Biochemist: The target is a GntR family transcriptional regulator from Floricoccus, possibly just one domain of it. The site mixes greasy and aromatic side chains with charged ones, so how does a nanobody cover the first kind without leaving the second stripped of water and unpaired?

Target sequence: MEFTKNSPIYQQIMEYIKHDIVAGKLEKDEKIPSVRELAVELSVNPNTVQHALSELERENILKSKRGLGRFVTDDEGIIKNMKKEEVKDLVENFTKTIKSLGFDLEETTSLVEEYFKGE

Starting nanobody, numbered sequentially like the target: EVQLVESGGGLVQTGDSLRLSCAASGSTLSFIEMAWFRQAPGKQRELVARVDLYGSTDYADFAKVRFTISRDTAKQTVYLQMSSLRPEDTAVYYCAVRLFTNEYWGQGTQVTVSS

Predicted starting complex, target first:
């Protein structure tokens, strides 16, 4: 997946943060850097960072603690749902690629089965 | 504050294999893209391979068969496994990483392939 293509910048920042939560680099209940810190680190307009973080709060992926900043949710159900969405994207890209290589459904299923079994 | 530490270069013979490593530090978020470039004497720097945050890779034509890029996101490290090396692969190999719009470059590691 290429982050620099035609999606709005705030959506790219959202996907960036979501990936790090799913991958475990940002742990549950961990403090997120401030809007200003992220804007500097990413070289992005602070208003765009604020938009991204606000959207993540609307999705309950981040939570605000008054006077303390924003934190990754500690709700494991939300994190599990994020992992499911990440797998959906992987499957879509995998399917697109393997179809372009000429595999049909039966061939693809057999290949996936072999890899799951460790053969 | 982003720092890149390249290792694994050296003098090898035609047909040998070599694995380059580049450890990146100094970022609270994962790098969107990690890549290897190379520059032979008197030539322009050229892409060898790149890998994004999700493991999707892109290779230059000369690298597609003989080289493999991979990354370890937890360690923030990118690797280049080079096989069947040839004298024309002699170059300084540079690690590059992107943190959203910012790009960072290593100092390079020399790979020399003798006949």
């Amino acid at each position: 997946m290429e982050f620099t293509k035609n999606s709005p910048i705030y959506q790219q920042i959202m996907e960036y943060i979501k990936h790090d939560i799913v991958a475990g680099k940002l742990e549950k209940d961990e403090k997120i850097p401030s809007v200003r810190e992220l804007a500097v680190e990413l070289s992005v307009n602070p208003n765009t960072v604020q938009h991204a973080l606000s959207e993540l709060e609307r999705e309950n992926i981040l939570k605000s603690k008054r006077g303390l900043g924003r934190f990754v949710t500690d709700d494991e159900g939300i994190i599990k749902n994020m992992k499911k969405e990440e797998v959906k994207d992987l499957v879509e890209n995998f399917t697109k690629t393997i179809k372009s290589l000429g595999f049909d459904l039966e061939e693809t299923t057999s290949l996936v089965e072999e890899y799951f079994k460790g053969e | 504050e982003v720092q890149l530490v390249e290792s694994g270069g050296g003098l090898v013979q035609t047909g040998d294999s070599l694995r380059l490593s580049c450890a990146a530090s100094g970022s609270t978020l994962s790098f969107i893209e990690m890549a290897w470039f190379r520059q032979a004497p008197g030539k322009q720097r050229e892409l060898v391979a790149r890998v994004d945050l999700y493991g999707s890779t892109d290779y230059a034509d000369f690298a597609k068969v003989r080289f493999t890029i991979s990354r370890d996101t937890a360690k923030q490290t990118v690797y280049l496994q080079m096989s069947s090396l040839r004298p024309e692969d002699t170059a300084v190999y540079y690690c590059a990483v992107r943190l959203f719009t910012n790009e960072y470059w290593g100092q390079g590691t020399q790979v020399t392939v003798s006949s």

Structural biologist: It begins with L29 and I32 in CDR1, L53 and Y54 in CDR2, and L99 and F100 in CDR3 lying against the target's helices and nearby loops, with hydrogen bonds around them. None of these nanobodies has been made or assayed, so every structure and binding effect is a prediction. Each mutant is compared with the baseline, the best design up to that point.

Biochemist: What happens with S30E in CDR1 and T101M in CDR3?

Structural biologist: Computed binding goes down. S30 hydrogen-bonds to target Y16 and D20, and T101 to the backbone of target L42. Glutamate may repel D20, and methionine has no hydroxyl to offer, but the mutant has no reliable pose in which to check either idea.

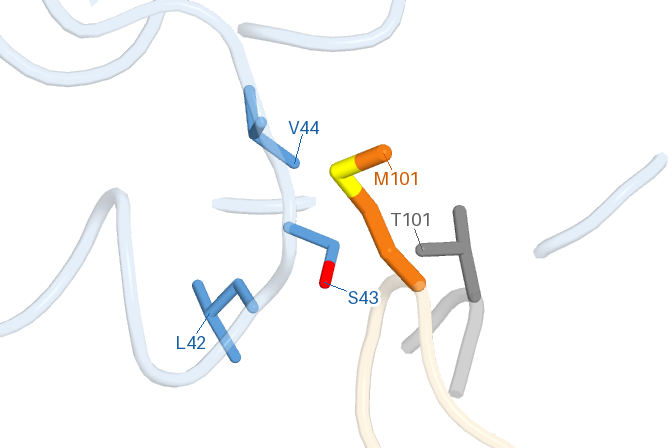
T101M overlaid on the baseline pose near target L42, S43 and V44, with the old side chain gray, the new one orange and target residues blue. These views use one predicted model apiece and draw its polar contacts as dashes; the description keeps to bonds found in a majority of the models.

Biochemist: And S27G with T28Q, both in CDR1?

Structural biologist: Predicted affinity is lower. The S27 side chain and T28 backbone both hydrogen-bond to target E41. Glycine could loosen this stretch of loop, though the new contacts are too uncertain to read.

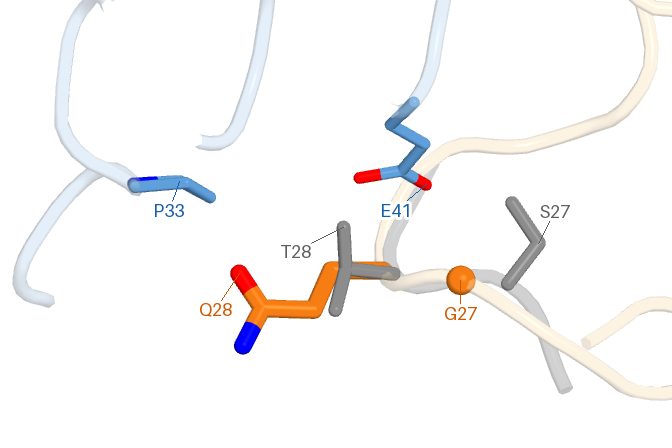
T28Q and S27G overlaid on the baseline pose near target P33 and E41.

Biochemist: How about S30D with I32M?

Structural biologist: This is expected to be a weaker binder, and its placement is unclear. Aspartate brings a negative charge toward target D20, while flexible methionine replaces an isoleucine resting on target F3 and Y16. Either could be costly.

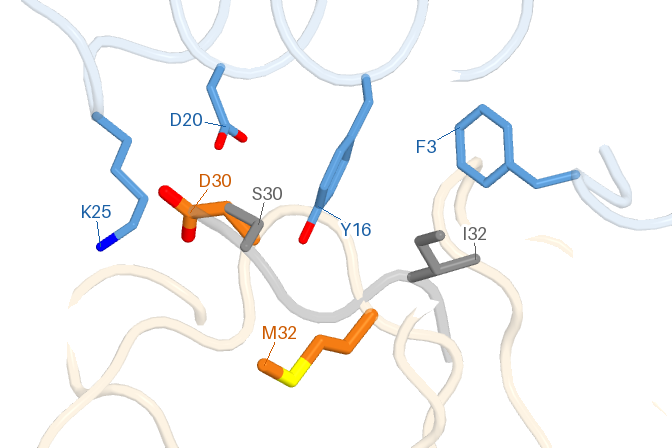
S30D and I32M overlaid on the baseline pose near target F3, Y16 and D20.

Biochemist: Suppose the substitutions are S30A, I32Y and T101D.

Structural biologist: Then computed binding goes down, with no dependable pose. The hydroxyls at binder positions 30 and 101 disappear, and a larger ring must fit beside target F3 and Y16. I cannot separate the three effects.

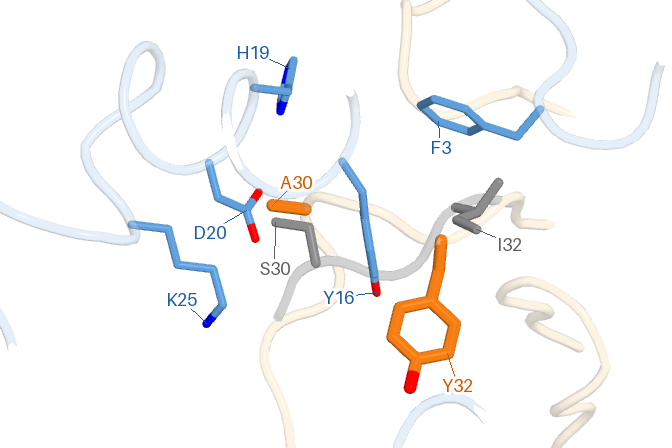
S30A and I32Y overlaid on the baseline pose near target F3, Y16 and D20.

Biochemist: What about S30K with L99V in CDR3?

Structural biologist: The mutant has lower predicted affinity. Lysine might seem a natural partner for target D20, but no trustworthy pose emerges to show that pairing. Valine also shortens a side chain that reaches target Y16, E41 and L42.

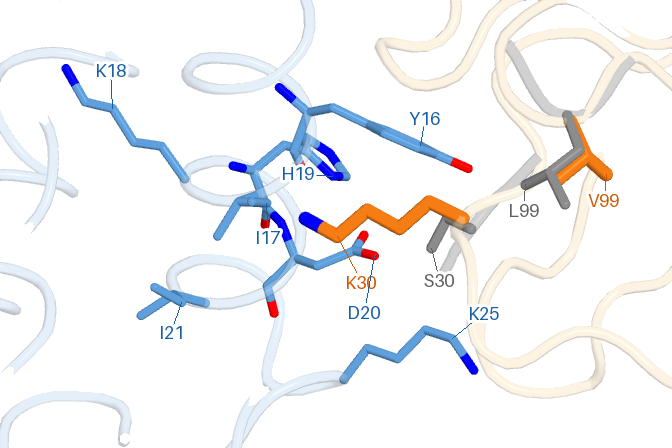
S30K and L99V overlaid on the baseline pose near target Y16, H19 and D20.

Biochemist: Take S27A together with L53R in CDR2.

Structural biologist: Computed binding goes up, and this becomes the baseline. A27 gives up serine's hydrogen bond and only grazes target K25 and E41. R53 lies against target Y16 and H19 as leucine does, but loses target F3, while binder L99 loses target Y16 and L42. Arginine may suit an exposed aromatic edge, although these contacts do not explain the gain.

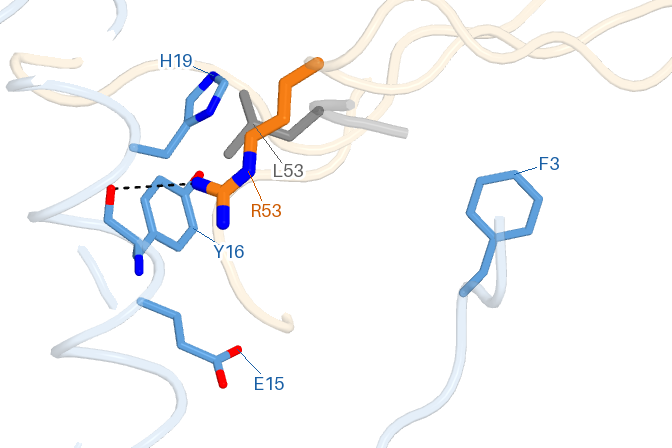
L53R beside target F3, E15, Y16 and H19.

Biochemist: What do E33Q in CDR1 and Y104P in CDR3 do?

Structural biologist: They give lower predicted affinity and an unresolved pose. Binder E33 has no lasting contact and Y104 only brushes target E41, so lost contacts explain little. Proline might distort the base of CDR3.

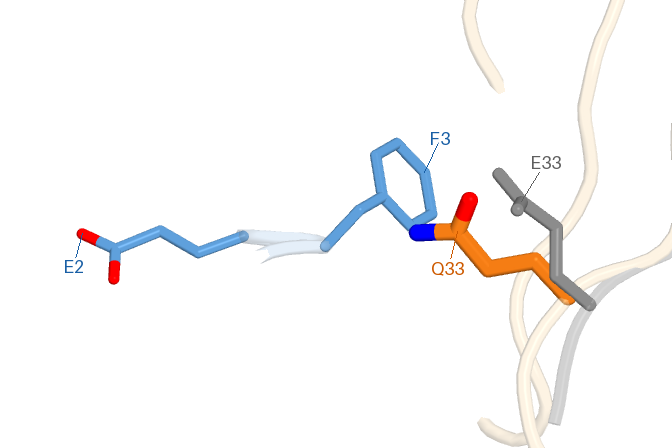
E33Q overlaid on the baseline pose near target E2 and F3.

Biochemist: And L99G with F100I?

Structural biologist: Expect a much weaker binder. Binder L99 rests on target E41, and F100 nestles among target I9, Q12, I13, Y16, L42 and V44. Isoleucine probably cannot fill that space as a ring does, and glycine may slacken the loop, but the mutant's pose is unreliable.

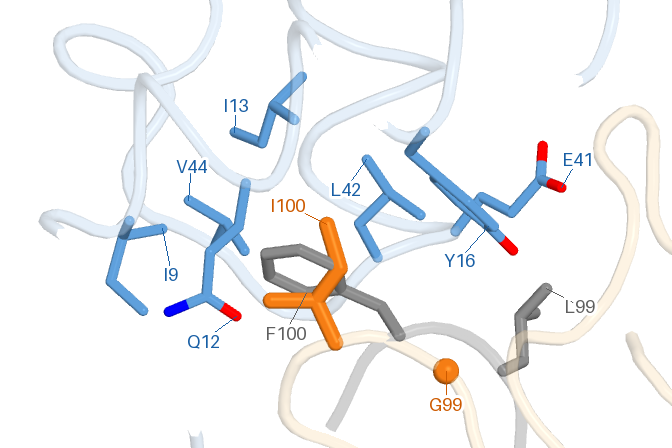
F100I and L99G with target I9, Q12, I13, Y16, E41, L42 and V44.

Biochemist: How does S30F with R53N fare?

Structural biologist: Predicted affinity is higher, so both enter the baseline. F30 keeps the backbone hydrogen bonds to target Y16 and D20, and trades serine's side-chain bond for packing on target D20, A23 and K25. Covering their nonpolar carbons plausibly repays that loss. N53 leaves target Y16 but keeps H19, adding a backbone hydrogen bond there. Binder T101 and N102 also gain bonds to the target backbone as N102 loses its bond to target S43, so the credit is hard to assign.

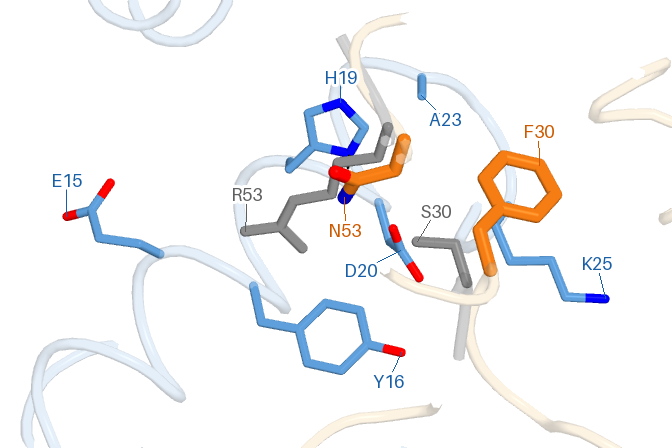
S30F and R53N beside target Y16, H19, D20, A23 and K25.

Biochemist: What about A27W with R98H in CDR3?

Structural biologist: Computed binding goes down sharply, leaving no credible pose. A27 sits lightly by target K25 and E41, and R98 skims the target's first three residues. Tryptophan may be too bulky, or histidine may disturb CDR3.

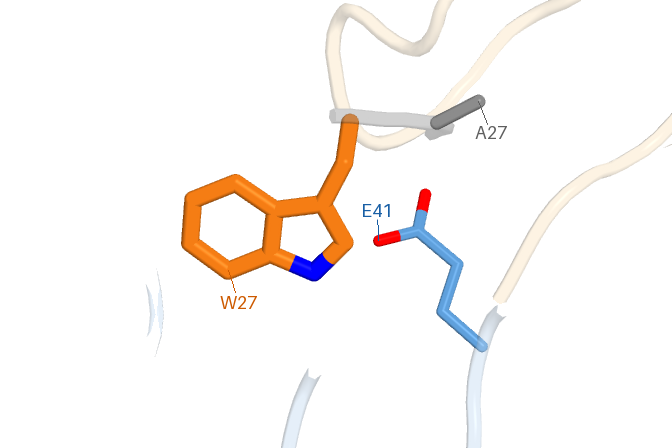
A27W overlaid on the baseline pose near target E41.

Biochemist: And A27S with F30T?

Structural biologist: Predicted affinity is far lower. Serine restores the starting residue, while threonine removes the ring covering target D20, A23 and K25. I suspect the missing ring, though the pose is uncertain and neither substitution is isolated.

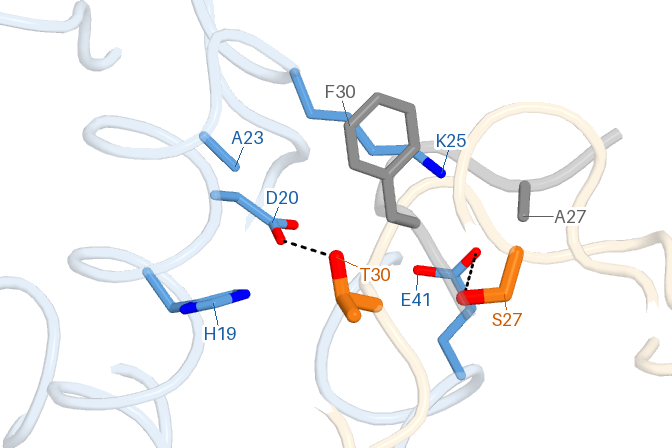
F30T and A27S with target D20, A23, K25 and E41.

Biochemist: Consider G26L, N53H and N102S, one in each CDR.

Structural biologist: That is expected to be a far weaker binder, with no settled placement. Leucine may strain the loop at a glycine that just meets target E41, and histidine changes the partner of target H19. Serine may be too short for N102's bonds to the backbone of target V40 and E41.

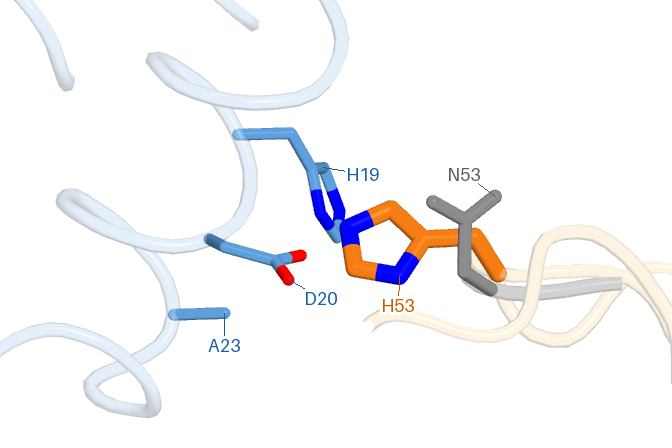
N53H overlaid on the baseline pose near target H19, D20 and A23.

Biochemist: What comes of A27H with F30Q?

Structural biologist: Computed binding goes down steeply. Again the ring over target A23 and K25 is removed while binder position 27 grows. Polar glutamine may cover that surface poorly, but the new contacts cannot be trusted.

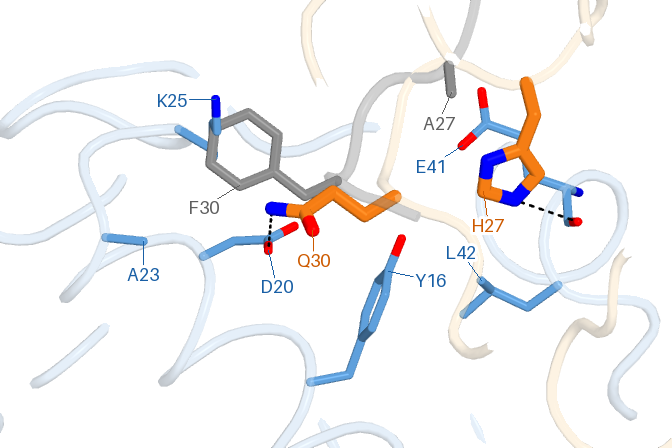
F30Q and A27H with target D20, A23, K25 and E41.

Biochemist: How about L29F with I32L?

Structural biologist: This mutant is expected to be a stronger binder and takes over as the baseline. F29 keeps leucine's contacts with target Y16, D20, L26 and L42 and also reaches I17 and L38, which suggests it fills a hydrophobic pocket more completely. L32 stays on target Y16. Binder A27 gains a backbone hydrogen bond to target K25, while N53 loses its bond to target H19, and Y54 and F100 shed some packing.

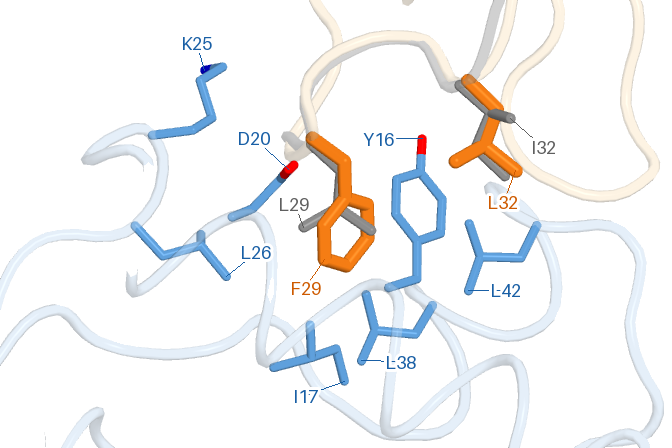
L29F and I32L with target Y16, I17, D20, L26, L38 and L42.

Biochemist: And N53R, Y54G and N102K together?

Structural biologist: Computed binding goes up, and all three join the baseline. Where asparagine only leans on target H19, R53 also hydrogen-bonds to it, packs on target Y16 and forms a salt bridge with target D20. G54 gives up tyrosine's contacts with target M1, H19 and E86. K102 still meets target V40 and S43 but loses the bond to target E41's backbone, which binder Y104 now engages. The salt bridge is an appealing explanation, though an earlier gain accompanies arginine's removal, so its value may depend on its neighbours.

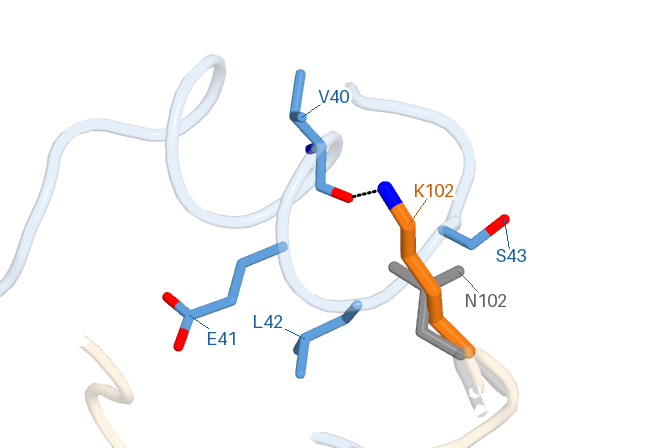
N102K beside target V40, E41, L42 and S43.

Biochemist: What do T28Y and G54E give?

Structural biologist: Much lower predicted affinity, and no convincing pose. Binder T28 fits against target P33 and hydrogen-bonds to target E41 through both backbone and side chain, a geometry tyrosine is unlikely to copy. G54 makes no steady contact, so glutamate's part is unclear.

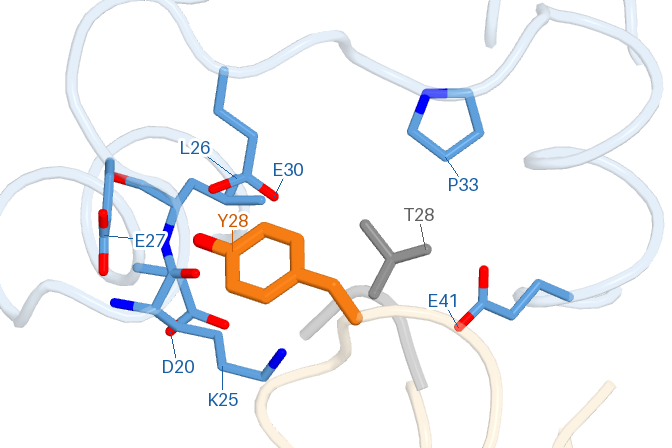
T28Y overlaid on the baseline pose near target K25, P33 and E41.

Biochemist: And L32R with T101D?

Structural biologist: Computed binding goes down a long way, and the pose is doubtful. Arginine puts a charge where leucine covers target F3 and Y16. Aspartate, normally unable to donate a hydrogen bond, replaces a threonine bonded to the backbone of target L42 and S43. Both seem poor matches.

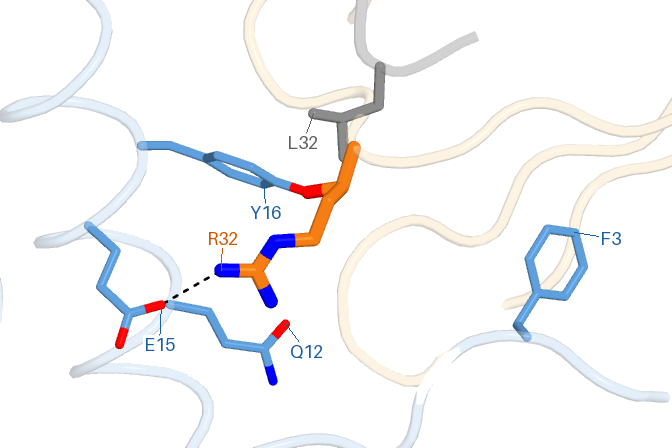
L32R with target F3, Q12, E15 and Y16.

Biochemist: Which design is best overall?

Structural biologist: The one carrying S27A, L29F, S30F, I32L, L53R, Y54G and N102K. Its predicted affinity is far higher than at the start, though confidence in the interface is only moderate.

Final nanobody: EVQLVESGGGLVQTGDSLRLSCAASGATFFFLEMAWFRQAPGKQRELVARVDRGGSTDYADFAKVRFTISRDTAKQTVYLQMSSLRPEDTAVYYCAVRLFTKEYWGQGTQVTVSS

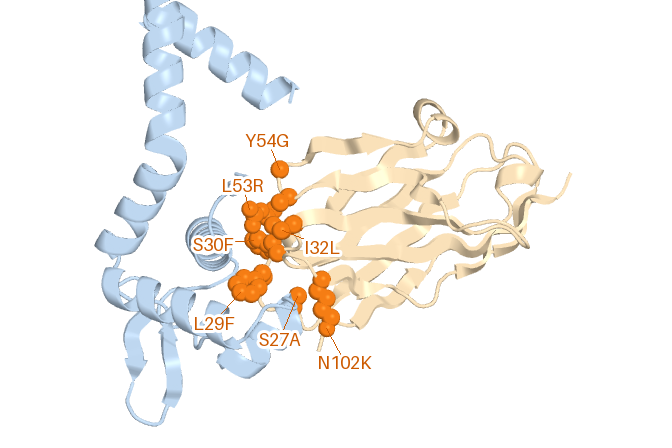
The final complex, with the target pale blue, the binder pale orange and side chains that differ from the start as orange spheres.

Biochemist: So what does this target want from a binder?

Structural biologist: The predictions favor three phenylalanines: binder F29 in the pocket lined by target I17, L26, L38 and L42, F30 across target D20, A23 and K25, and F100 among target I9, I13, Y16 and V44. They favor leucine at binder position 32, against target F3 and Y16, and a small residue at 27.

Around that core, they favor binder T28 bonding to target E41, T101 and K102 bonding to the target backbone from V40 to S43, and, in this setting, R53 pairing with target H19 and D20.

Mutants fare worse with bulk at binder positions 27 or 28, charge at 30, 32 or 101, smaller residues at 99 and 100, or the loss of the F30 ring. Every substitution comes with at least one other, so these preferences remain inferences.